Researcher: The target is the RNA-binding protein KhpA from the Terrabacteria group: MKELVEYLAKSLVSQPDAVVVTEEQRGETRVYRVSVHPSDTGKVIGRHGRIAKAIRSVVSAAAHRENQQVVVDIEA

The starting nanobody, numbered sequentially: QVQLQESGGGLVQAGGSLRLSCVASGRSISDFFTVWFRQAPGKERKFVAAIRYARIKYAESVKGRFTISRDNAKNTVHLQMNSLKPEDTAVYYCHSFDPESLDQYWGKGTQVTVSS

Computed backbone of the complex, before any changes:
């Protein structure tokens, strides 16, 4: 799943080489931390939060678990 | 509204090949992410391959053996699976996703069974 999160983030930002994704399991919550170039922060957090929403949508659909919570944390 | 239909699954001997197709109807998916997932019985659904435009990614377990491609004229995404192993046995799902609208669509899946 980390590989897919990285692919989605890199596909949607202007500076894909700056994208770093880490994965951590905290109890029933899976946490993906996505770092992007500061110039791309608006695309992740901005008006539509498009990148964060896209990643959450795909990961939630793929996880297919009622009790699995997914958090996407954006670090600039 | 988009409907996705997978085809091309079946039973094959280890070392063999299959070509899966995901045909979309309703509207074009040429701007969407298209992702193949697979799910073995009792397991979580796992990422296999993704494509949007010229950007392709494979899971490490299939890299070098599987090839994803798309045919926009037929509104279709393909997964060519070579050098199949028993561990590739799963239901394969096509998922298509528009990052602009957040609309997402799933096919019903196609069974792939690889015998030793």
């Amino acid at each position: 799943m980390k590989e897919l999160v990285e692919y989605l983030a890199k596909s949607l930002v202007s500076q894909p080489d700056a994208v770093v994704v880490t994965e951590e399991q905290r109890g029933e919550t899976r946490v993906y931390r996505v770092s992007v170039h500061p110039s791309d922060t608006g695309k992740v957090i901005g008006r539509h939060g498009r990148i964060a929403k896209a990643i959450r949508s795909v990961v939630s659909a793929a996880a297919h678990r009622e009790n699995q919570q997914v958090v996407v944390d954006i670090e600039a | 509204q988009v409907q996705l239909q997978e085809s091309g699954g079946g039973l094959v001997q280890a070392g063999g090949s299959l070509r899966l197709s995901c045909v979309a109807s309703g509207r074009s998916i040429s701007d969407f992410f298209t992702v193949w997932f697979r799910q073995a019985p009792g397991k979580e659904r796992k990422f296999v391959a993704a494509i949007r435009y010229a950007r392709i990614k494979y899971a490490e377990s299939v890299k070098g053996r599987f090839t994803i491609s798309r045919d926009n004229a037929k509104n279709t995404v393909h997964l060519q699976m070579n050098s199949l192993k028993p561990e590739d046995t799963a239901v394969y799902y096509c998922h298509s996703f528009d990052p602009e609208s957040l609309d997402q669509y799933w096919g019903k899946g196609t069974q792939v069974t690889v015998s030793s």

Modeller: The structures and binding effects here, however plausible, are computed rather than measured.

Researcher: What does Phe33Leu + Tyr58Met + Leu102Ser do to the binder?

Modeller: Phe33 in CDR1 starts against target Tyr7, Leu8, Ser11 and Leu12; Tyr58 in CDR2 grazes target Glu3; Leu102 in CDR3 meets target Lys53 and Ala54. Predicted affinity rises sharply, making this the best design so far. In a shifted pose, Leu33 keeps target Tyr7 and Leu12, and Met58 has no stable partner. Ser102 nestles against target Gly46, Arg47 and Arg50, hydrogen-bonding to Arg47's backbone. That may anchor CDR3, though no replacement is isolated.

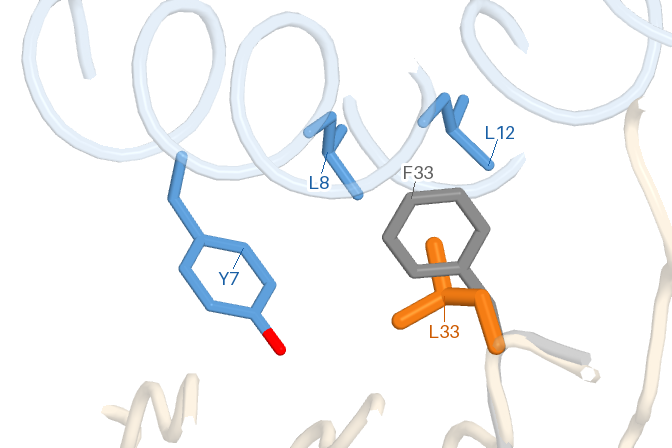
Phe33Leu by target Tyr7, Leu8 and Leu12, with the old side chain gray, the new orange and the target blue. Here and below, any dashes link polar atoms that lie close in one sampled model; some don't hold up in repeat predictions, and the text doesn't count them.

Researcher: Building on that, what about Phe97Val + Ser101Lys + Ser102Asp in CDR3?

Modeller: Phe97 covers target Leu12, Ile51 and Ala54, Ser101 grazes target Arg47, and Ser102 holds that loop. The variant ranks far worse. Asp102 keeps the backbone bond and Lys101 stays peripheral, but Val97 scarcely reaches target Ile51, suggesting a loss of hydrophobic packing.

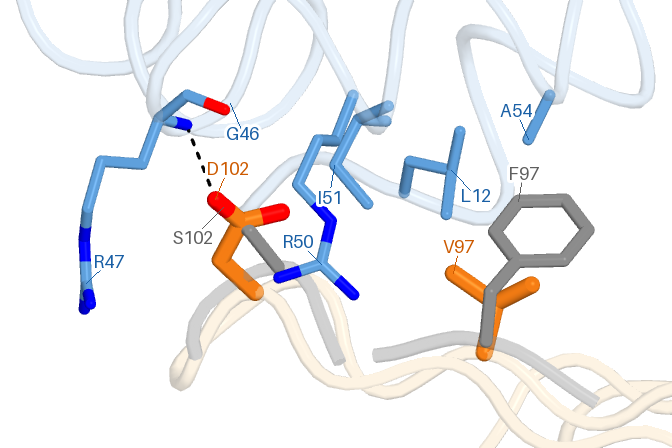
Ser102Asp and Phe97Val with target Leu12, Arg47 and Ile51.

Researcher: And Val35Pro + Asp98Trp?

Modeller: Val35 lightly touches target Val58, and Asp98 target Ile51. Predicted affinity falls steeply, with no reliable pose. Proline may disturb the binder's strand, or tryptophan may crowd CDR3.

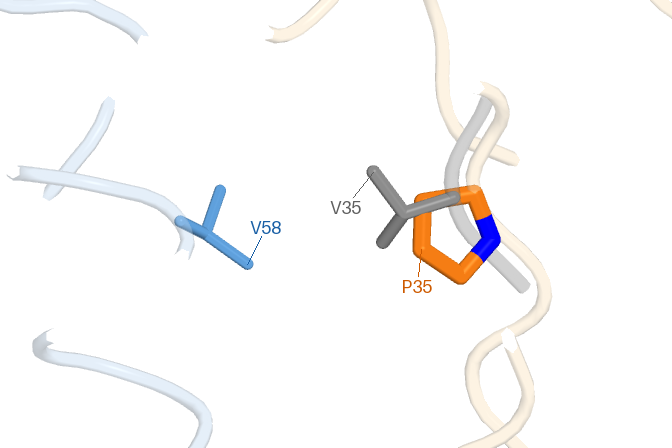
Val35Pro overlaid on the earlier pose, near target Val58.

Researcher: How does Phe97Leu + Pro99Phe + Ser102Leu fare?

Modeller: Pro99 rests on target Leu12 and Lys43, alongside Phe97's hydrophobic patch and Ser102's loop contact. This ranks much worse. The binder shifts, and all three new side chains meet target Ala54. Leucine lacks serine's hydroxyl, which may release the target loop.

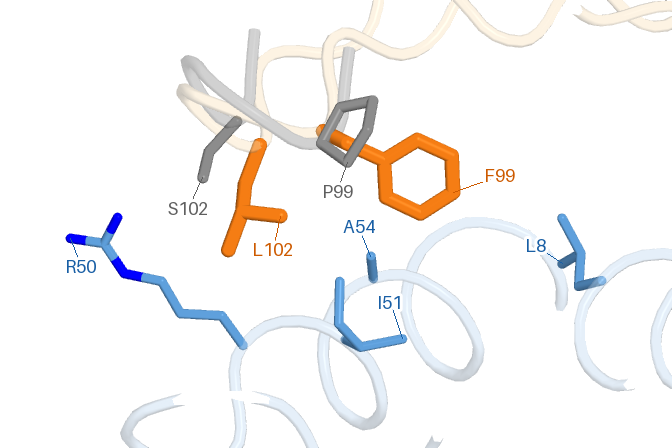
Ser102Leu and Pro99Phe with target Arg50, Ile51 and Ala54.

Researcher: What about Arg52Trp + Pro99Ile + Ser102Ala?

Modeller: Arg52 in CDR2 hydrogen-bonds to target Ser11's backbone; Pro99 and Ser102 meet target Lys43 and Arg47, respectively. The variant is predicted to bind far more weakly. In a different pose, Trp52 lies on target Ser11 and Leu12, Ile99 meets target Ala54, and Ala102 loses steady contact. Removing polar anchors plausibly contributes.

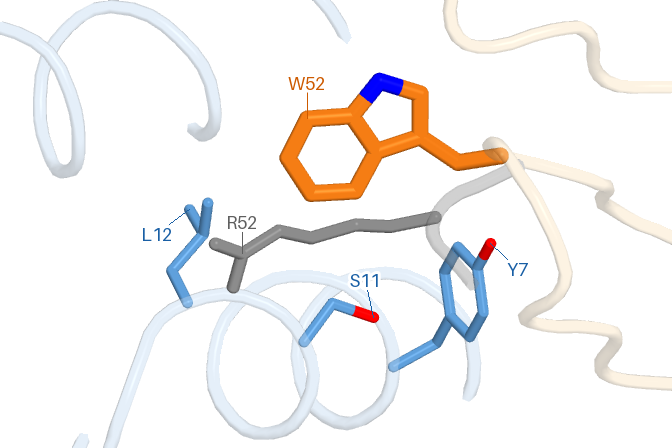
Arg52Trp with target Tyr7, Ser11 and Leu12.

Researcher: And Phe97Val + Pro99Met?

Modeller: Both original residues lean on target Leu12. Predicted affinity drops sharply. The pose shifts, taking Val97 to target Val58 and Met99 to target Ile51 and Ala54. Both remain hydrophobic, so shape probably matters here too.

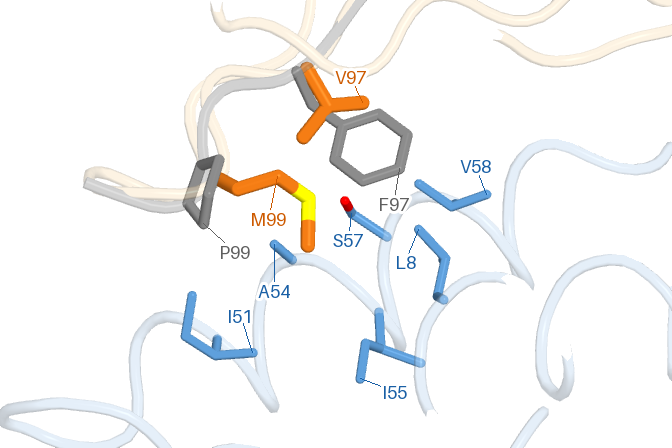
Pro99Met and Phe97Val with target Ile51, Ala54 and Val58.

Researcher: What follows from Leu33Arg + Ile51Leu + Arg55Lys?

Modeller: Leu33 touches target Tyr7 and Leu12. Binder Ile51 and Arg55 bond to that tyrosine through their backbones, and Arg55 also lies along target Lys10 and Ser11. The result ranks far worse and has no dependable pose. Placing arginine's charge against a hydrophobic patch is one possible cause.

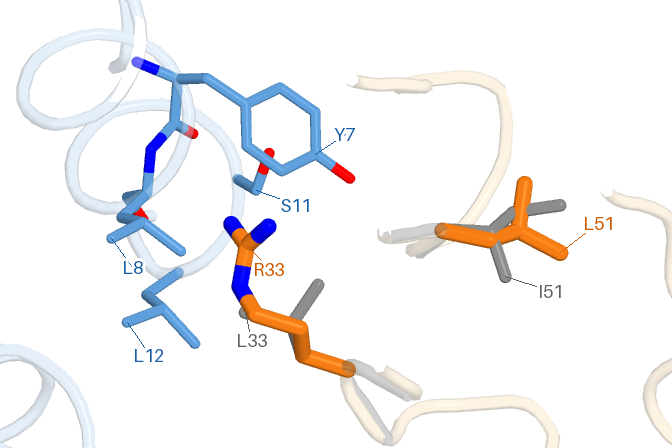
Leu33Arg and Ile51Leu overlaid on the earlier pose, near target Tyr7 and Leu12.

Researcher: How about Arg55Tyr + Pro99Gln?

Modeller: Arg55 spans target Tyr7, Lys10 and Ser11; Pro99 bridges target Leu12 and Lys43. Predicted binding is much weaker. Gln99 bonds to the backbones of both proline partners, but Tyr55 retains only target Tyr7. The new hydrogen bonds apparently cannot offset the lost packing.

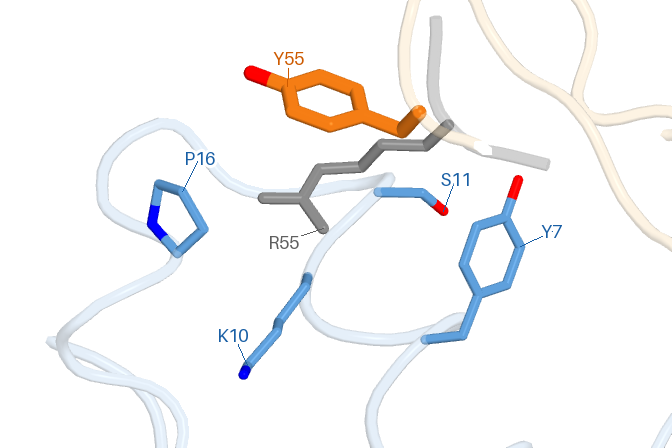
Arg55Tyr with target Tyr7, Lys10 and Ser11.

Researcher: And Arg52Thr + Ser101Thr + Ser102Asp?

Modeller: Arg52 bonds to target Ser11, while both serines sit by target Arg47. This ranks far worse, without a trustworthy pose. Threonine may be too short to replace arginine's bond.

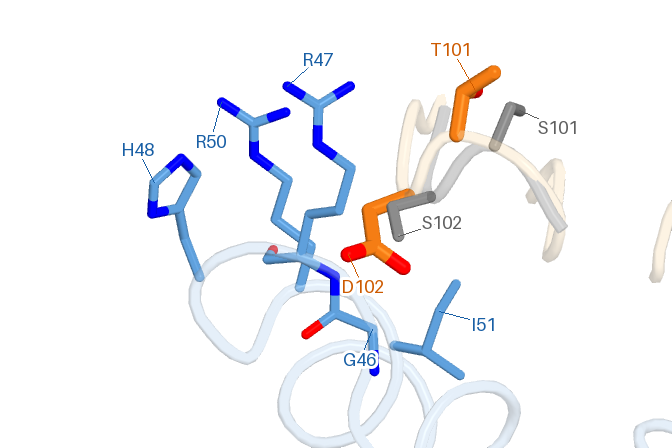
Ser102Asp and Ser101Thr overlaid on the earlier pose, near target Arg47 and Arg50.

Researcher: What does Arg55Met + Ser102Leu + Gln104Asn do?

Modeller: Arg55 lies on target Tyr7, Ser102 holds the target loop, and Gln104 brushes target Arg50 and Ala54. Predicted affinity falls a long way. Met55 preserves arginine's contacts, but the pose shifts and both Leu102 and Asn104 bond to target Ser57. Leaving the loop again looks costly.

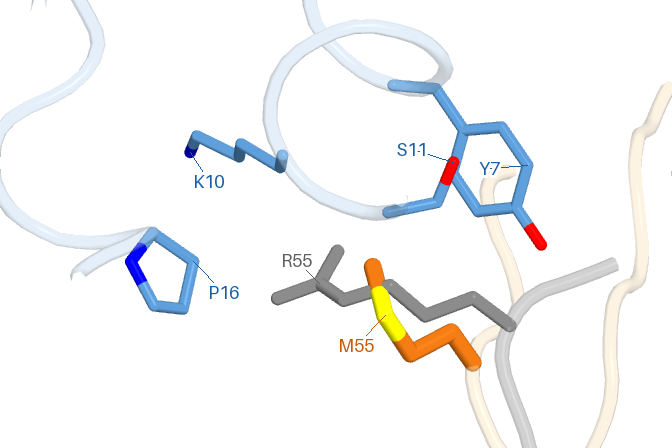
Arg55Met with target Tyr7, Lys10 and Ser11.

Researcher: And Arg55Met + Lys57Arg?

Modeller: Both CDR2 residues contact target Tyr7, and Lys57 also meets target Leu4. The variant ranks much worse. Its placement is uncertain, so contacts cannot explain why.

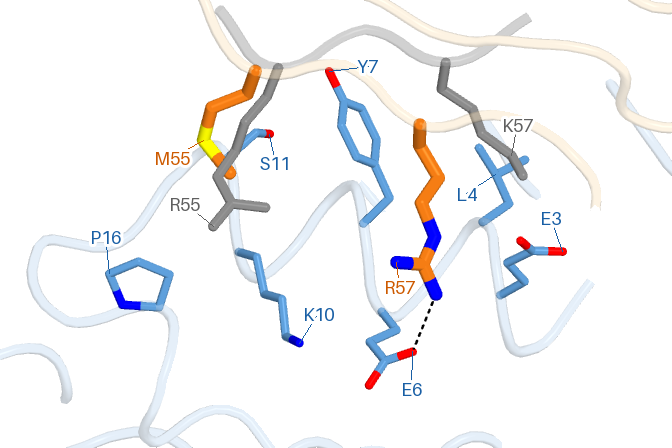
Arg55Met and Lys57Arg with target Leu4, Tyr7 and Lys10.

Researcher: What about Ile56Ser + Phe97Val + Ser101Leu?

Modeller: Ile56 skims target Tyr7, Ser101 skims target Arg47, and Phe97 covers the hydrophobic patch. This ranks worse. Ser56 and Leu101 remain marginal, while Val97 only brushes target Ile51 and Ala54, probably too small to fill the space.

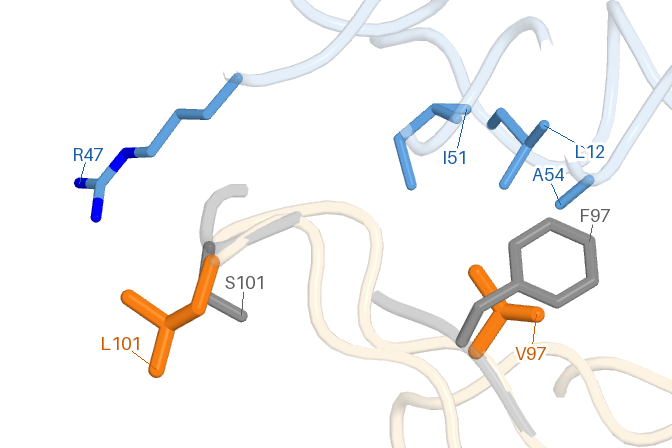
Phe97Val and Ser101Leu with target Arg47, Ile51 and Ala54.

Researcher: How does Arg52Tyr + Ser102Asp compare?

Modeller: The originals bond to the backbones of target Ser11 and Arg47. It is predicted to bind far more weakly, and no clear pose emerges. Altering both anchors may be responsible; a negative charge near the target's arginines is evidently no guarantee.

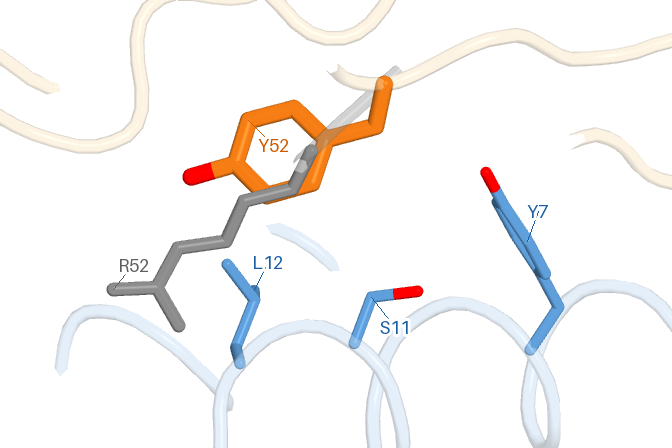
Arg52Tyr with target Tyr7, Ser11 and Leu12.

Researcher: And Ile56Val + Asp98Ser?

Modeller: Ile56 just reaches target Tyr7, and Asp98 target Ile51. Predicted affinity rises, and this becomes the best design so far. Both new residues remain marginal, while binder Val35 now settles against target Val58. Removing a charge beside a hydrophobic surface may help, but the contacts explain little.

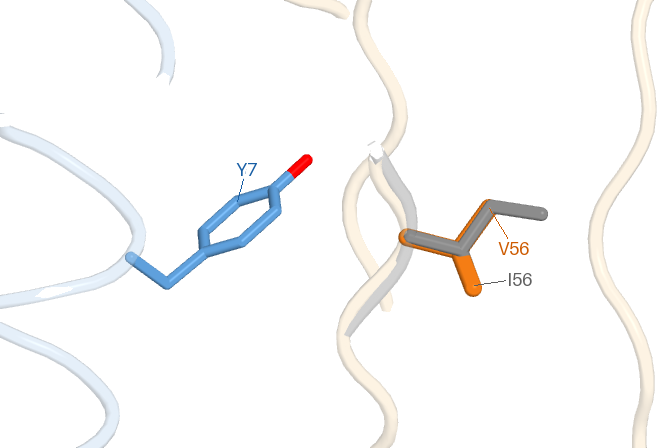
Ile56Val beside target Tyr7.

Researcher: From there, what does Leu33Ala + Arg55Tyr + Lys57Ser do?

Modeller: All three originals surround target Tyr7, with Lys57 also reaching target Glu3 and Leu4. The variant ranks far worse and cannot be placed reliably. Shortening positions 33 and 57 probably strips packing from the tyrosine.

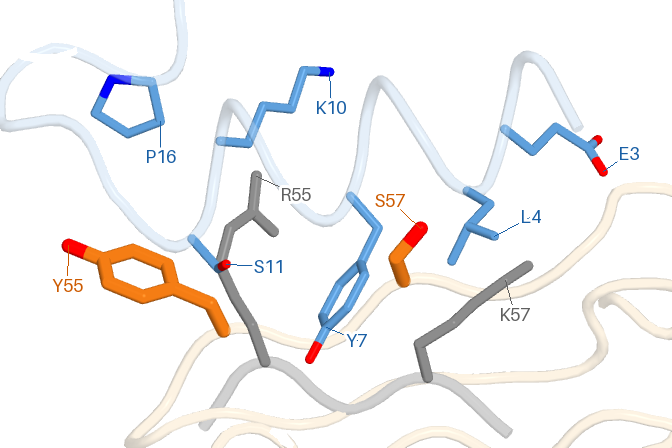
Arg55Tyr and Lys57Ser with target Glu3, Leu4 and Tyr7.

Researcher: And Pro99Ile + Glu100Ser + Gln104Tyr?

Modeller: Pro99 touches target Leu12 and Lys43, Glu100 forms a salt bridge with that lysine, and Gln104 grazes target Arg50 and Ala54. Predicted affinity falls. Tyr104 packs more fully and Ile99 keeps target Leu12, but the salt bridge and Ser102's loop bond disappear, perhaps outweighing the added packing.

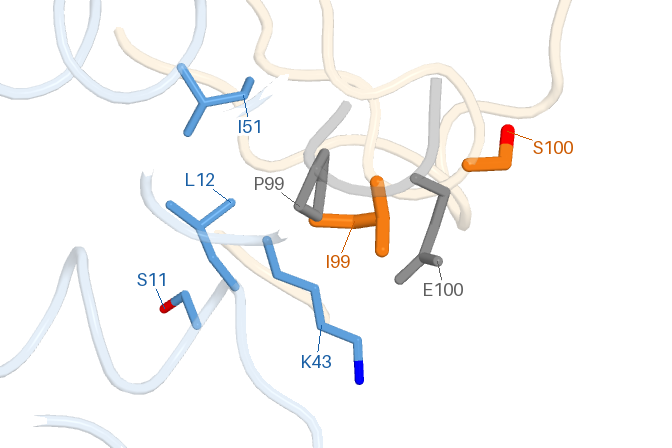
Pro99Ile and Glu100Ser with target Leu12 and Lys43.

Researcher: What about Ile51Tyr + Pro99Ser + Glu100Asp?

Modeller: Binder Ile51's backbone bonds to target Tyr7, while Pro99 and Glu100 engage target Lys43. This ranks much worse. Tyr51 keeps its bond and Ser99 adds one to target Leu12's backbone, but Asp100 hardly reaches the lysine. Aspartate seems too short for the salt bridge.

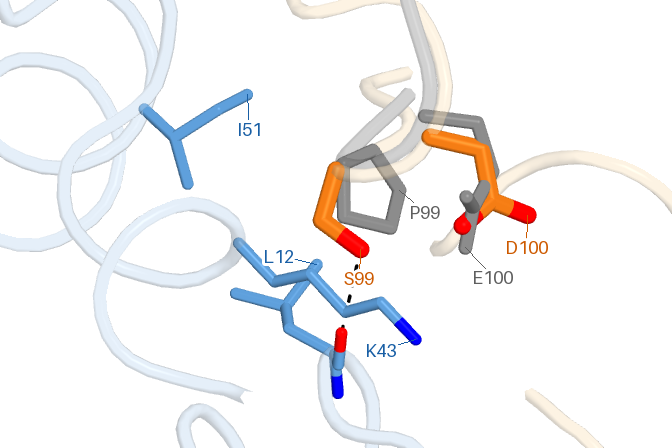
Pro99Ser and Glu100Asp with target Leu12 and Lys43.

Researcher: How does Ala50Val + Arg52Tyr + Ser101Asp fare?

Modeller: Ala50 and Arg52 make backbone bonds to target Tyr7, Arg52 also bonds to target Ser11, and Ser101 grazes target Arg47. Predicted binding weakens greatly. The pose shifts: Val50 meets target Leu4 and Tyr7 without its bond, Tyr52 trades target Ser11 for Leu12, and Asp101 has no steady partner. The new shapes may unseat CDR2.

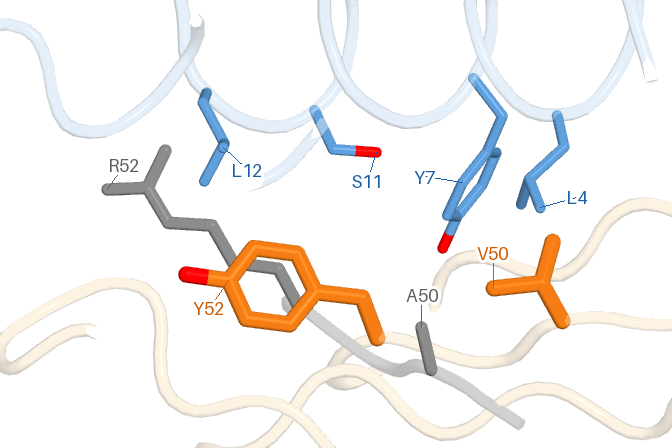
Arg52Tyr and Ala50Val with target Leu4, Tyr7 and Ser11.

Researcher: And Arg52Trp + Val56Phe + Lys57Ile?

Modeller: Arg52 holds target Tyr7 and Ser11, Val56 brushes that tyrosine, and Lys57 spans target Glu3, Leu4 and Tyr7. The variant ranks far worse. The binder shifts, with Trp52 on target Leu8 and Leu12, Phe56's backbone bonded to target Tyr7, and Ile57 off target Glu3. Hydrophobic bulk seems a poor substitute for the long, charged side chains.

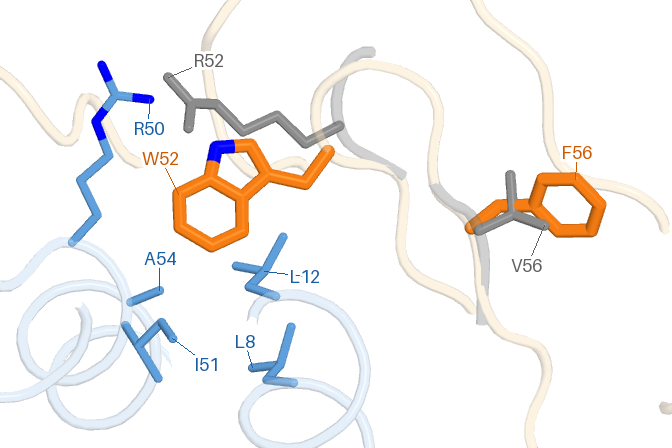
Arg52Trp and Val56Phe with target Leu8, Leu12 and Ile51.

Researcher: Which design is best overall?

Modeller: The one carrying Phe33Leu + Ile56Val + Tyr58Met + Asp98Ser + Leu102Ser, which ranks far better than the start and has a confidently predicted interface: QVQLQESGGGLVQAGGSLRLSCVASGRSISDFLTVWFRQAPGKERKFVAAIRYARVKMAESVKGRFTISRDNAKNTVHLQMNSLKPEDTAVYYCHSFSPESSDQYWGKGTQVTVSS

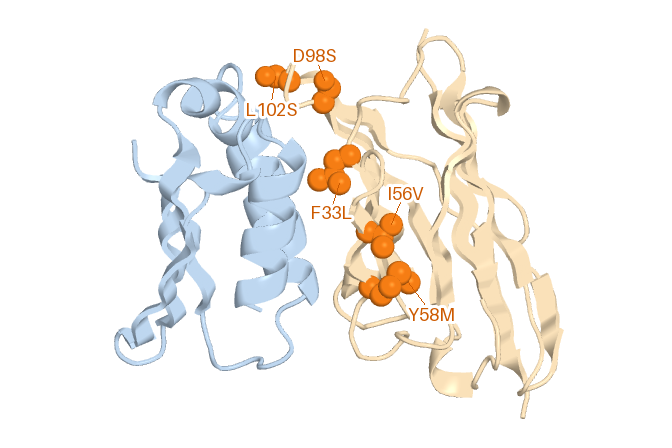
The final complex, target pale blue and binder pale orange, with changed side chains as orange spheres.

Researcher: What does this target want from a binder?

Modeller: The predictions favor enclosing target Tyr7 with hydrophobic Leu33, small Ala50, CDR2 backbone bonds and the long side chains of Arg55 and Lys57, while Arg52 reaches target Ser11. Binder Val35, Phe37 and Phe47 cover the helix around target Val58, and binder Arg45 bonds to target Ser57.

In CDR3, they favor aromatic Phe97 on target Leu12, Ile51 and Ala54, compact Pro99, Glu100 long enough to pair with target Lys43, and small, polar Ser102 at the target's Arg47 loop.

They disfavor shrinking binder positions 97 or 100, making 102 hydrophobic or acidic, and replacing Arg52, Arg55, Lys57 or Pro99. Because the replacements come in groups, each individual preference remains an inference.